The target was the UPF0102 protein DDW86_08000 from a Clostridiales bacterium.

Target sequence: MNQRKGENRILSTYRRELGKWGEEQACQYLIRQGYRIVYRNYRCPFGEVDIIASGEDQLVFAEVKTRTSTAFGTPAQAVNRKKQSRYRKAALCFLQDRHWKNASCRFDILEVFVRPDSSFHIHHIPNAYGV

Starting minibinder sequence: MTEAERVRALAERAARRVLPRLRRRRRRVTIDPVFVIPGPDPNTYYVMVMAKDDDGRPLPFFGKIRYDDGRPPTVRSFTIDPPFRLR

Here is the predicted structure of the unmutated complex.
């Protein structure tokens, strides 16, 4: 087996663990901001949502993006319409599952930027669906 | 009554007007119920209309409603995507 396959497995494991860590930091951030975490990693046949939180009489459906690159590499606005459609459908499925016909809702993005020294910060974009 | 409650009622009425087109493919399609979430623009909501297929299985239709404020408010446009099949 060549060395490249072993390296790809290591990188894949690293990315998965980094994503889990970033999601945890995003949850802790929301808790510190006064939100209650209602559900994590909600999935339905039509899409998924990373974090569902409640606060100030709203449900917040949040996408978490964990990044290690510089500010020039990957703008958050590279979201395609297909991804946005998946998040909206999952949110609607969640409301249906809970029978919450009249819930006030919004969609947020939480960008978790991780520096090489393991420090991080979170950029919270409320109401991130701009069109 | 909240904004979401008003919009859900509008969307439910609009869905009943669209259902005959959808029902040409289904013999027993009923609405049960409609869910809405805010869209990106004022007076715009994304919609899910829950229905059932011929076998009684849940069949969601996704769409969008735009409305004009008024007494009563009126539907400016209502669109439903083609149904997704749960197979």
């Amino acid at each position: 087996m060549n060395q490249r396959k072993g390296e790809n497995r290591i990188l894949s494991t690293y990315r998965r663990e980094l994503g889990k860590w970033g999601e945890e930091q995003a949850c802790q951030y929301l808790i510190r901001q006064g939100y209650r975490i209602v559900y994590r990693n909600y999935r339905c046949p039509f899409g998924e949502v990373d974090i569902i939180a409640s606060g100030e009489d709203q449900l917040v459906f949040a996408e978490v993006k964990t990044r290690t690159s510089t500010a020039f590499g990957t703008p958050a606005q590279a979201v395609n319409r297909k991804k946005q459609s998946r998040y909206r459908k999952a949110a609607l499925c969640f409301l249906q599952d809970r029978h919450w016909k009249n819930a006030s809702c919004r969609f947020d993005i939480l960008e978790v930027f991780v520096r090489p020294d393991s420090s991080f910060h979170i950029h919270h974009i409320p109401n991130a669906y701009g069109v | 009554m909240t904004e979401a409650e008003r919009v859900r009622a509008l969307a439910e009425r609009a869905a009943r007007r669209v259902l005959p087109r959808l029902r040409r493919r289904r013999r027993r399609v009923t609405i049960d119920p409609v869910f809405v979430i805010p869209g990106p623009d004022p007076n715009t909501y994304y919609v899910m209309v829950m229905a059932k297929d011929d076998d009684g299985r849940p069949l969601p239709f996704f769409g969008k409603i735009r409305y004009d404020d008024g007494r009563p408010p009126t539907v400016r446009s209502f669109t439903i995507d083609p149904p997704f099949r749960l197979r």

All structures and outcomes here were computed predictions, and none was tested by experiment.

In the I37F variant, the binder's predicted hold on the target was far weaker than that of the starting design, which remained the incumbent (the best design so far). I37, on the binder's first strand, had packed against target R88, L92, C105 and F107. With phenylalanine there, the binder could not be placed reliably, suggesting that the ring was too bulky for this site.

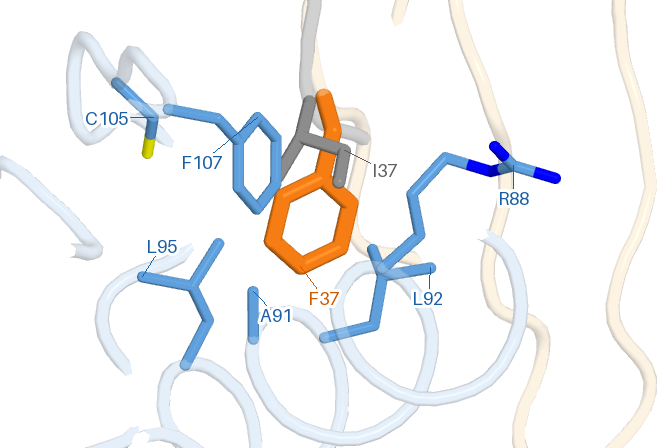
I37F overlaid on the earlier pose near target R88, L92, C105 and F107, with the old side chain gray, the new one orange and target residues blue. The close-ups each come from a single predicted structure, whose polar contacts are dashed; the text counts only contacts that most of the models share.

Here E5N kept predicted binding steady, and the incumbent stayed. E5, in the binder's first helix, had rested against target N102, which the shorter asparagine only grazed. Neither that contact nor the negative charge seemed to matter much.

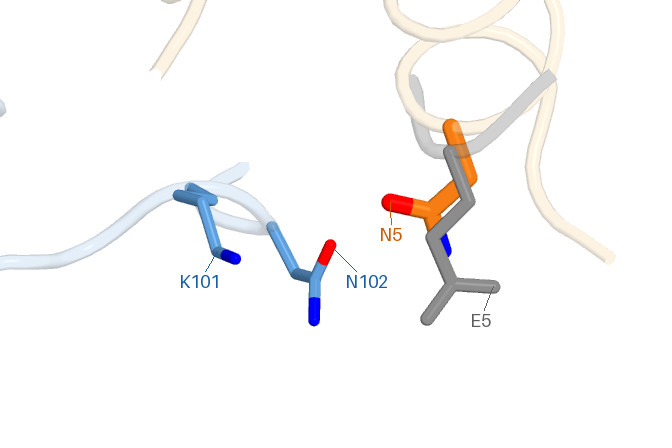
E5N with target K101 and N102.

Against the target, the P40R form was predicted to perform on a par with the incumbent and was not kept. In the loop after the binder's first strand, proline had touched target V131, whereas arginine lay against G130. Trading one contact at the target's chain end for another apparently made little difference.

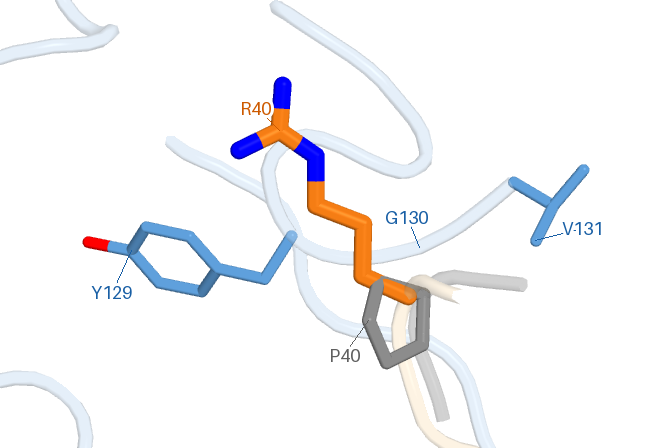
P40R with target Y129, G130 and V131.

The effect of M48A on predicted binding, judged against the incumbent, was a large reduction. M48 had reached from the binder's second strand to L92, C93 and Q96 on a target helix. The alanine variant had no dependable pose and was dropped. A lone methyl group probably left empty the space that methionine had filled.

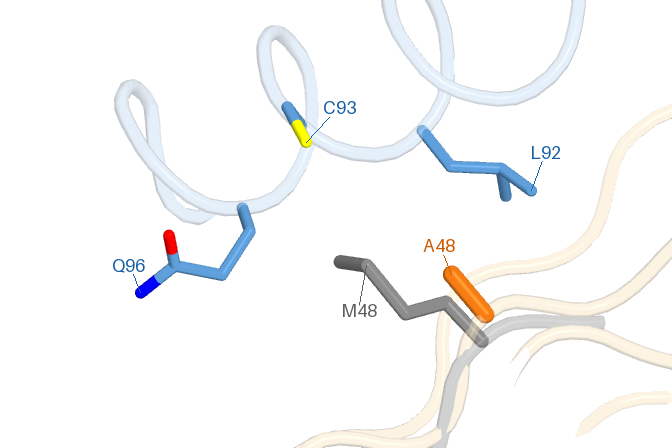
M48A overlaid on the earlier pose, with target L92, C93 and Q96.

In the P38R variant, the modelled hold on the target was stronger, making this the new incumbent. P38, on the binder's first strand, had packed against target C105, while arginine made no lasting contact. Nearby, however, binder V36 gained a backbone hydrogen bond to target K101, and binder R8 no longer sat close to that lysine's like charge. Contacts from binder E5 to target N102 and binder F35 to target H99 were lost. Proline lacks a backbone NH and constrains a strand, so replacing it may have helped this strand pair with the target.

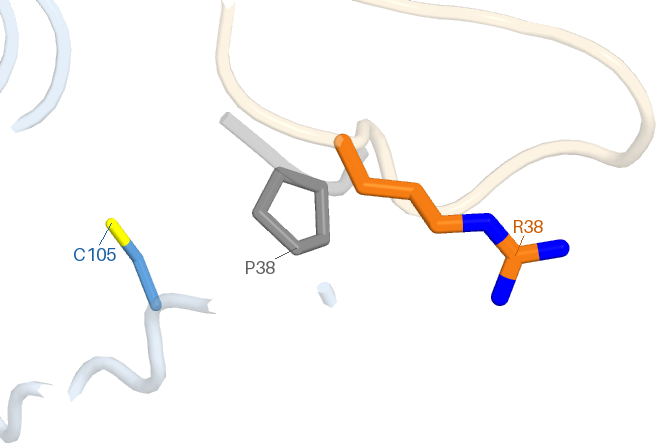
P38R with target C105.

Here F35T left computed binding about the same and was not adopted. The phenylalanine on the binder's first strand had covered target L95, Q96, W100 and K101, and threonine retained only L95. The contacts did not explain why this cost so little, though threonine's preference for strands may have compensated.

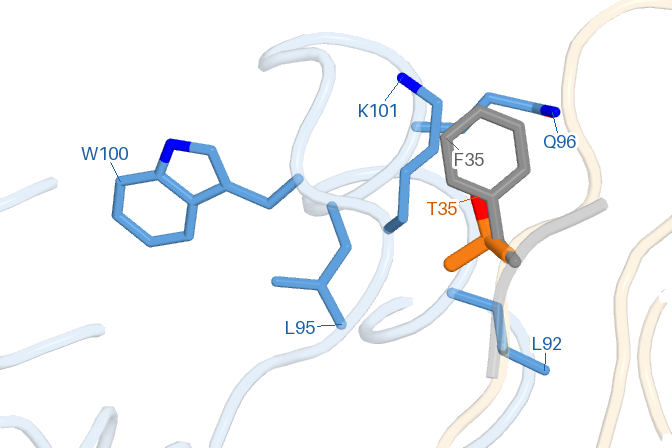
F35T with target L95, Q96, W100 and K101.

The M48F form was predicted to perform far worse than the incumbent and was discarded. Where the binder's methionine had fitted against target L92, C93 and Q96, phenylalanine gave no trustworthy arrangement of the complex. Together with M48A, this suggested that the site needed a long, flexible side chain, and that hydrophobic bulk alone was insufficient.

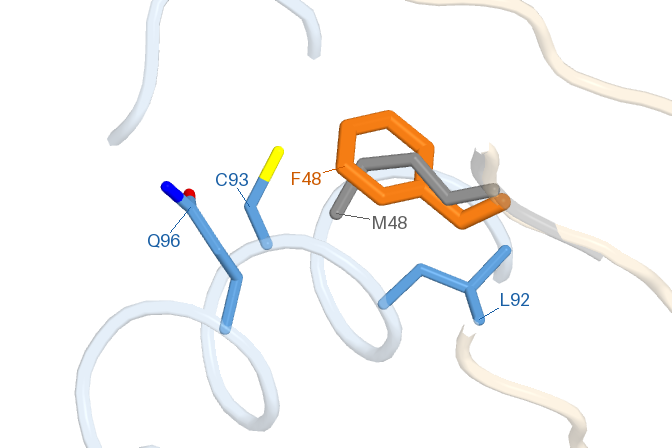
M48F overlaid on the earlier pose, with target L92, C93 and Q96.

The predicted effect of F35Y on binding was an improvement, and the variant became the incumbent. The binder's tyrosine lay against target L95, Q96, W100 and K101, just as phenylalanine had. Its hydroxyl might have suited the polar rim of this patch, but no new hydrogen bond appeared, and the contacts left the gain unexplained.

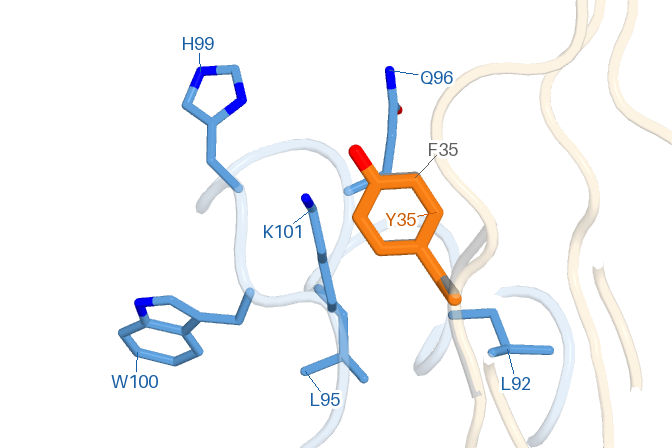
F35Y with target L95, Q96, W100 and K101.

In the A4F variant, the binder's expected hold was stronger, and the edit was carried forward. Alanine in the binder's first helix had touched only target N102, while phenylalanine also reached A103. New backbone hydrogen bonds joined binder V36 to target A103, and binder R38 to target A103 and C105, although binder P40 left target G130. The larger side chain plausibly braced the target's strand against the binder's, extending the pairing between them.

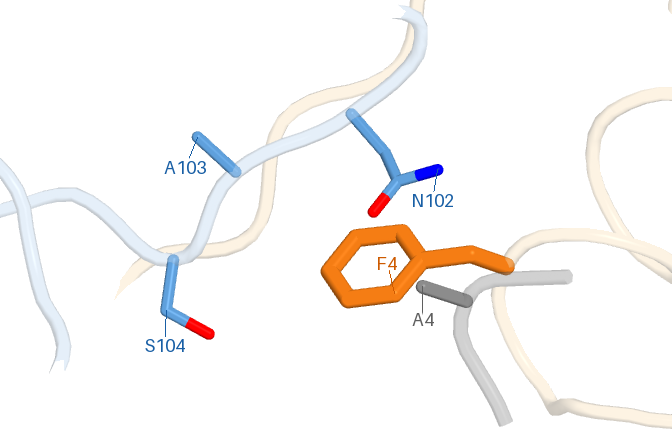
A4F with target N102, A103 and S104.

Here R38Y lowered predicted binding, so arginine stayed. The binder's tyrosine packed against target S104, but the backbone hydrogen bonds that R38 had made to target A103 and C105 were gone. Tyrosine has a backbone NH too, so the absence of proline was evidently not enough. The ring may have pulled the strand out of line.

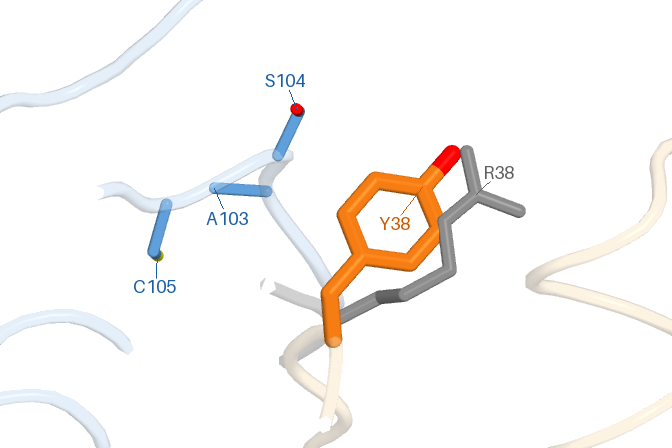
R38Y with target A103, S104 and C105.

The Y35F form was modelled as performing on a par with the incumbent, which kept its tyrosine. Either ring at this binder position covered target L95, Q96, W100 and K101. Since undoing the earlier edit cost nothing evident, any benefit from the hydroxyl seemed small or dependent on the rest of the design.

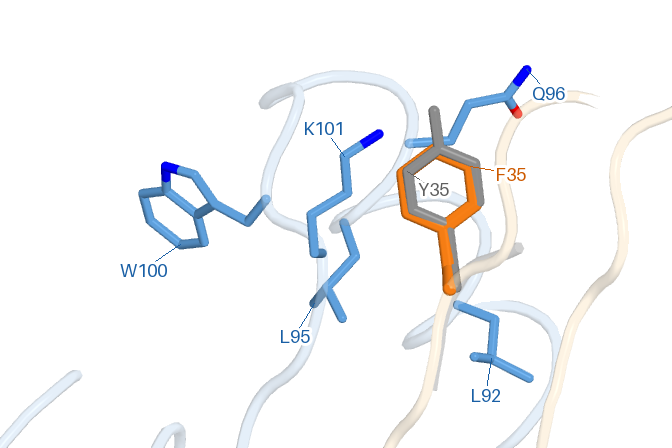
Y35F with target L95, Q96, W100 and K101.

The joint effect of R8Q, Y46E and F62W on predicted binding was a large reduction, and none was kept. Binder Q8 still touched target K101. On the binder's second strand, E46 kept tyrosine's contact with target R88 but not with V131. On the third strand, W62 added target C93 to phenylalanine's partners F46, K89 and L92. Binder Y35 also reached target H99, and binder P40 reached target R88. However, the backbone bonds from binder V36 to target A103 and from binder R38 to target A103 and C105 disappeared. That loss of pairing probably outweighed the added packing, though no single edit could be blamed.

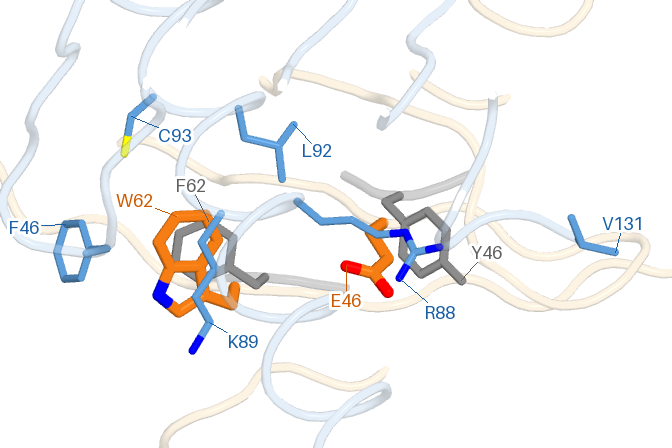
F62W and Y46E with target F46, R88, K89, L92, C93 and V131.

In the F62N variant, the predicted hold was far weaker, and the incumbent stood. The binder's phenylalanine had nestled among target F46, K89 and L92, whereas asparagine left the binder's position uncertain. A small polar amide was probably a poor substitute for a ring against an aromatic residue, a leucine and the hydrocarbon stem of a lysine.

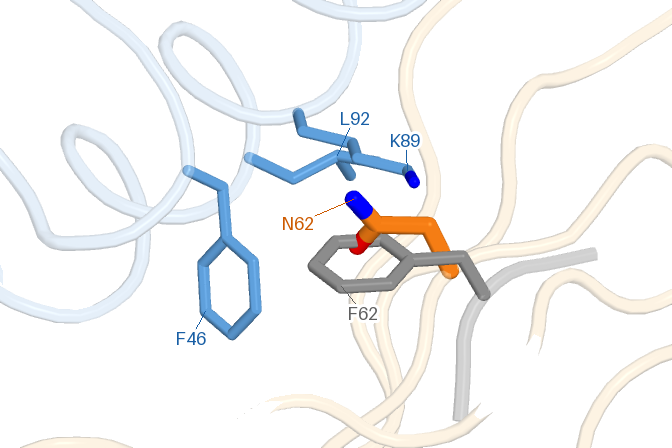
F62N overlaid on the earlier pose, with target F46, K89 and L92.

Here E3D, R13A and G39M together raised predicted binding, and all passed into the new incumbent. Binder positions 3 and 13, in the first helix, had no persistent target contact before or after. In the binder's loop, G39 had only brushed target C105 and V131, whereas methionine packed against F107. Binder R8 gained hydrogen bonds to target N102 and the K101 backbone, binder P40 met target R106, and binder M50 left target Q96. The new hydrophobic contact was a plausible contributor, but the edits were not tried separately.

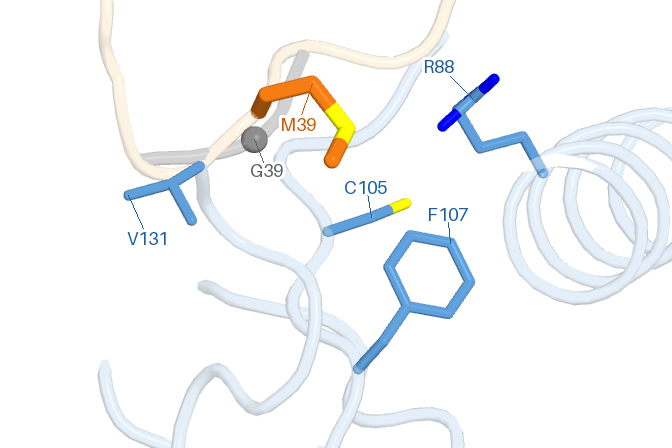
G39M with target R88, C105, F107 and V131.

The R8K form was predicted to perform worse than the incumbent and was set aside. From the binder's first helix, arginine had hydrogen-bonded to target N102 and the backbone of K101. Lysine made no sustained contact, and binder D81 also stopped packing against target K89. Because the charge was unchanged, arginine's value probably lay in its reach and its branched hydrogen-bonding tip.

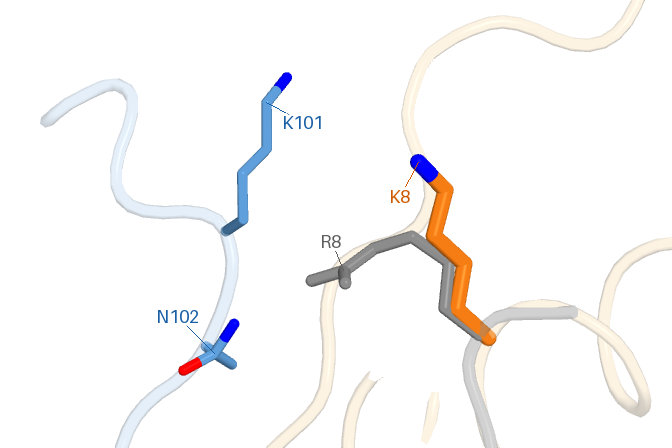
R8K with target K101 and N102.

The effect of Y35H on computed binding was a reduction, so tyrosine remained. The binder's histidine kept target L95 and Q96 and formed a hydrogen bond to the W100 backbone, but lost the packing on W100 and K101. Binder R8 lost its bond to the target K101 backbone, and binder D81 its packing on target K89. Threonine had been tolerated here earlier despite even less packing, so the disturbance to R8 may have mattered more than the smaller ring.

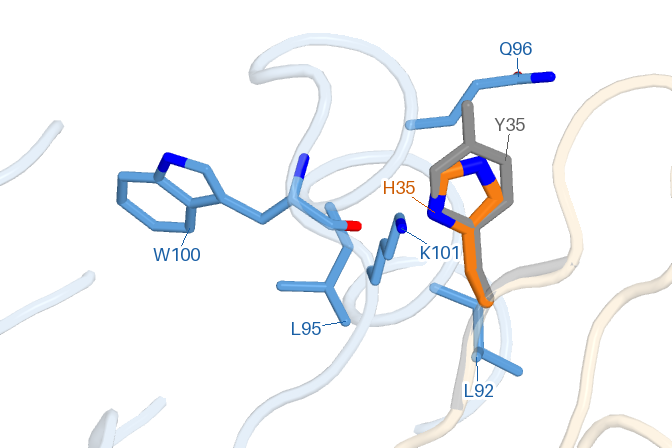
Y35H with target L95, Q96, W100 and K101.

In the F62E variant, the modelled hold was weaker, and the edit was not retained. The binder's glutamate formed a salt bridge with target R88 and still touched K89, but gave up target F46 and L92. Binder M48 lost target C93, and binder D81 lost its packing and salt bridge with target K89. Meanwhile binder F84 settled against target F46 and K89, and binder M50 regained target Q96. The new charge pair may have softened the loss compared with asparagine, but it apparently could not replace the ring's packing.

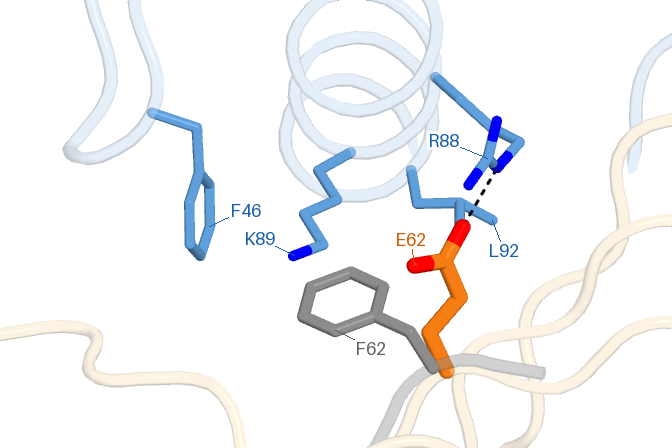
F62E with target F46, R88, K89 and L92.

Here I37H sharply lowered predicted binding, leaving the incumbent in place. The binder's isoleucine had sat among target R88, L92, L95 and C105, and with histidine no convincing pose emerged. As with I37F, a flat ring seemed ill suited to a site filled by a compact, branched side chain, and histidine added polarity as well.

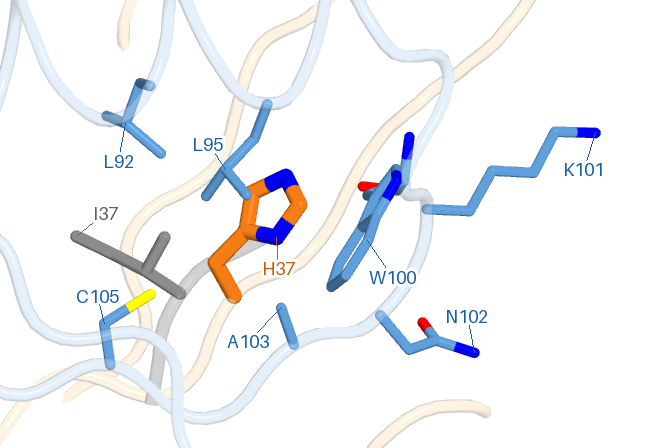
I37H overlaid on the earlier pose, with target L92, L95, A103 and C105.

The V36K form was predicted to perform far worse than the incumbent and was not taken forward. V36, on the binder's first strand, had made backbone hydrogen bonds to target K101 and A103. Lysine lost them and only skimmed target L92, L95 and A103. The binder shifted, F4 came away from target A103, and R8 lost its bonds to target K101 and N102. Valine favors strands and probably held the backbone in a pairing shape that the long, charged lysine did not support.

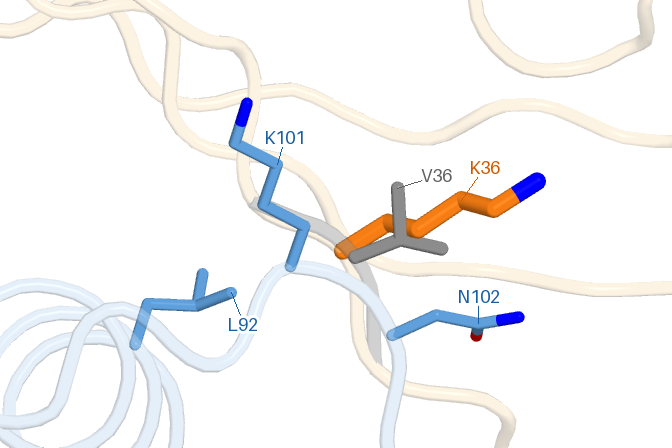
V36K with target L92, K101 and N102.

The best design overall carried E3D, A4F, R13A, F35Y, P38R and G39M. It was predicted to bind far better than the starting design, and its interface was modelled with confidence.

Final minibinder sequence: MTDFERVRALAEAAARRVLPRLRRRRRRVTIDPVYVIRMPDPNTYYVMVMAKDDDGRPLPFFGKIRYDDGRPPTVRSFTIDPPFRLR

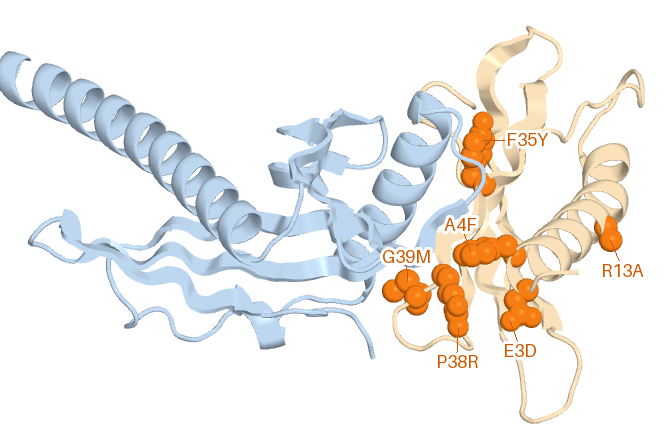
The final complex, with the target pale blue, the binder pale orange and side chains that differ from the start as orange spheres.

Taken together, the predictions favored a binder that paired a strand with the target's K101–C105 stretch while covering the neighboring helix with well-fitted hydrophobic side chains. The pairing ran through the backbones of binder V36 and R38, with valine preferred to lysine at 36 and arginine to proline or tyrosine at 38. From the binder's helix, it appeared to be supported by a large hydrophobic residue at 4, against target N102 and A103, and by arginine rather than lysine at 8.

On the target's helix, around L92, the predictions favored branched isoleucine at binder position 37, flexible methionine at 48 and phenylalanine at 62, which also met target F46. Binder position 35 was more forgiving, accepting tyrosine, phenylalanine or, in an earlier design, threonine, but histidine fared worse. Methionine at binder position 39, against target F107, belonged to a favorable set of edits, while positions 5 and 40 tolerated the substitutions tried. The changes to avoid, by these predictions, were rings at 37, a much smaller or a rigid aromatic side chain at 48, polar replacements at 62, and edits that added side-chain contacts at the expense of the backbone pairing.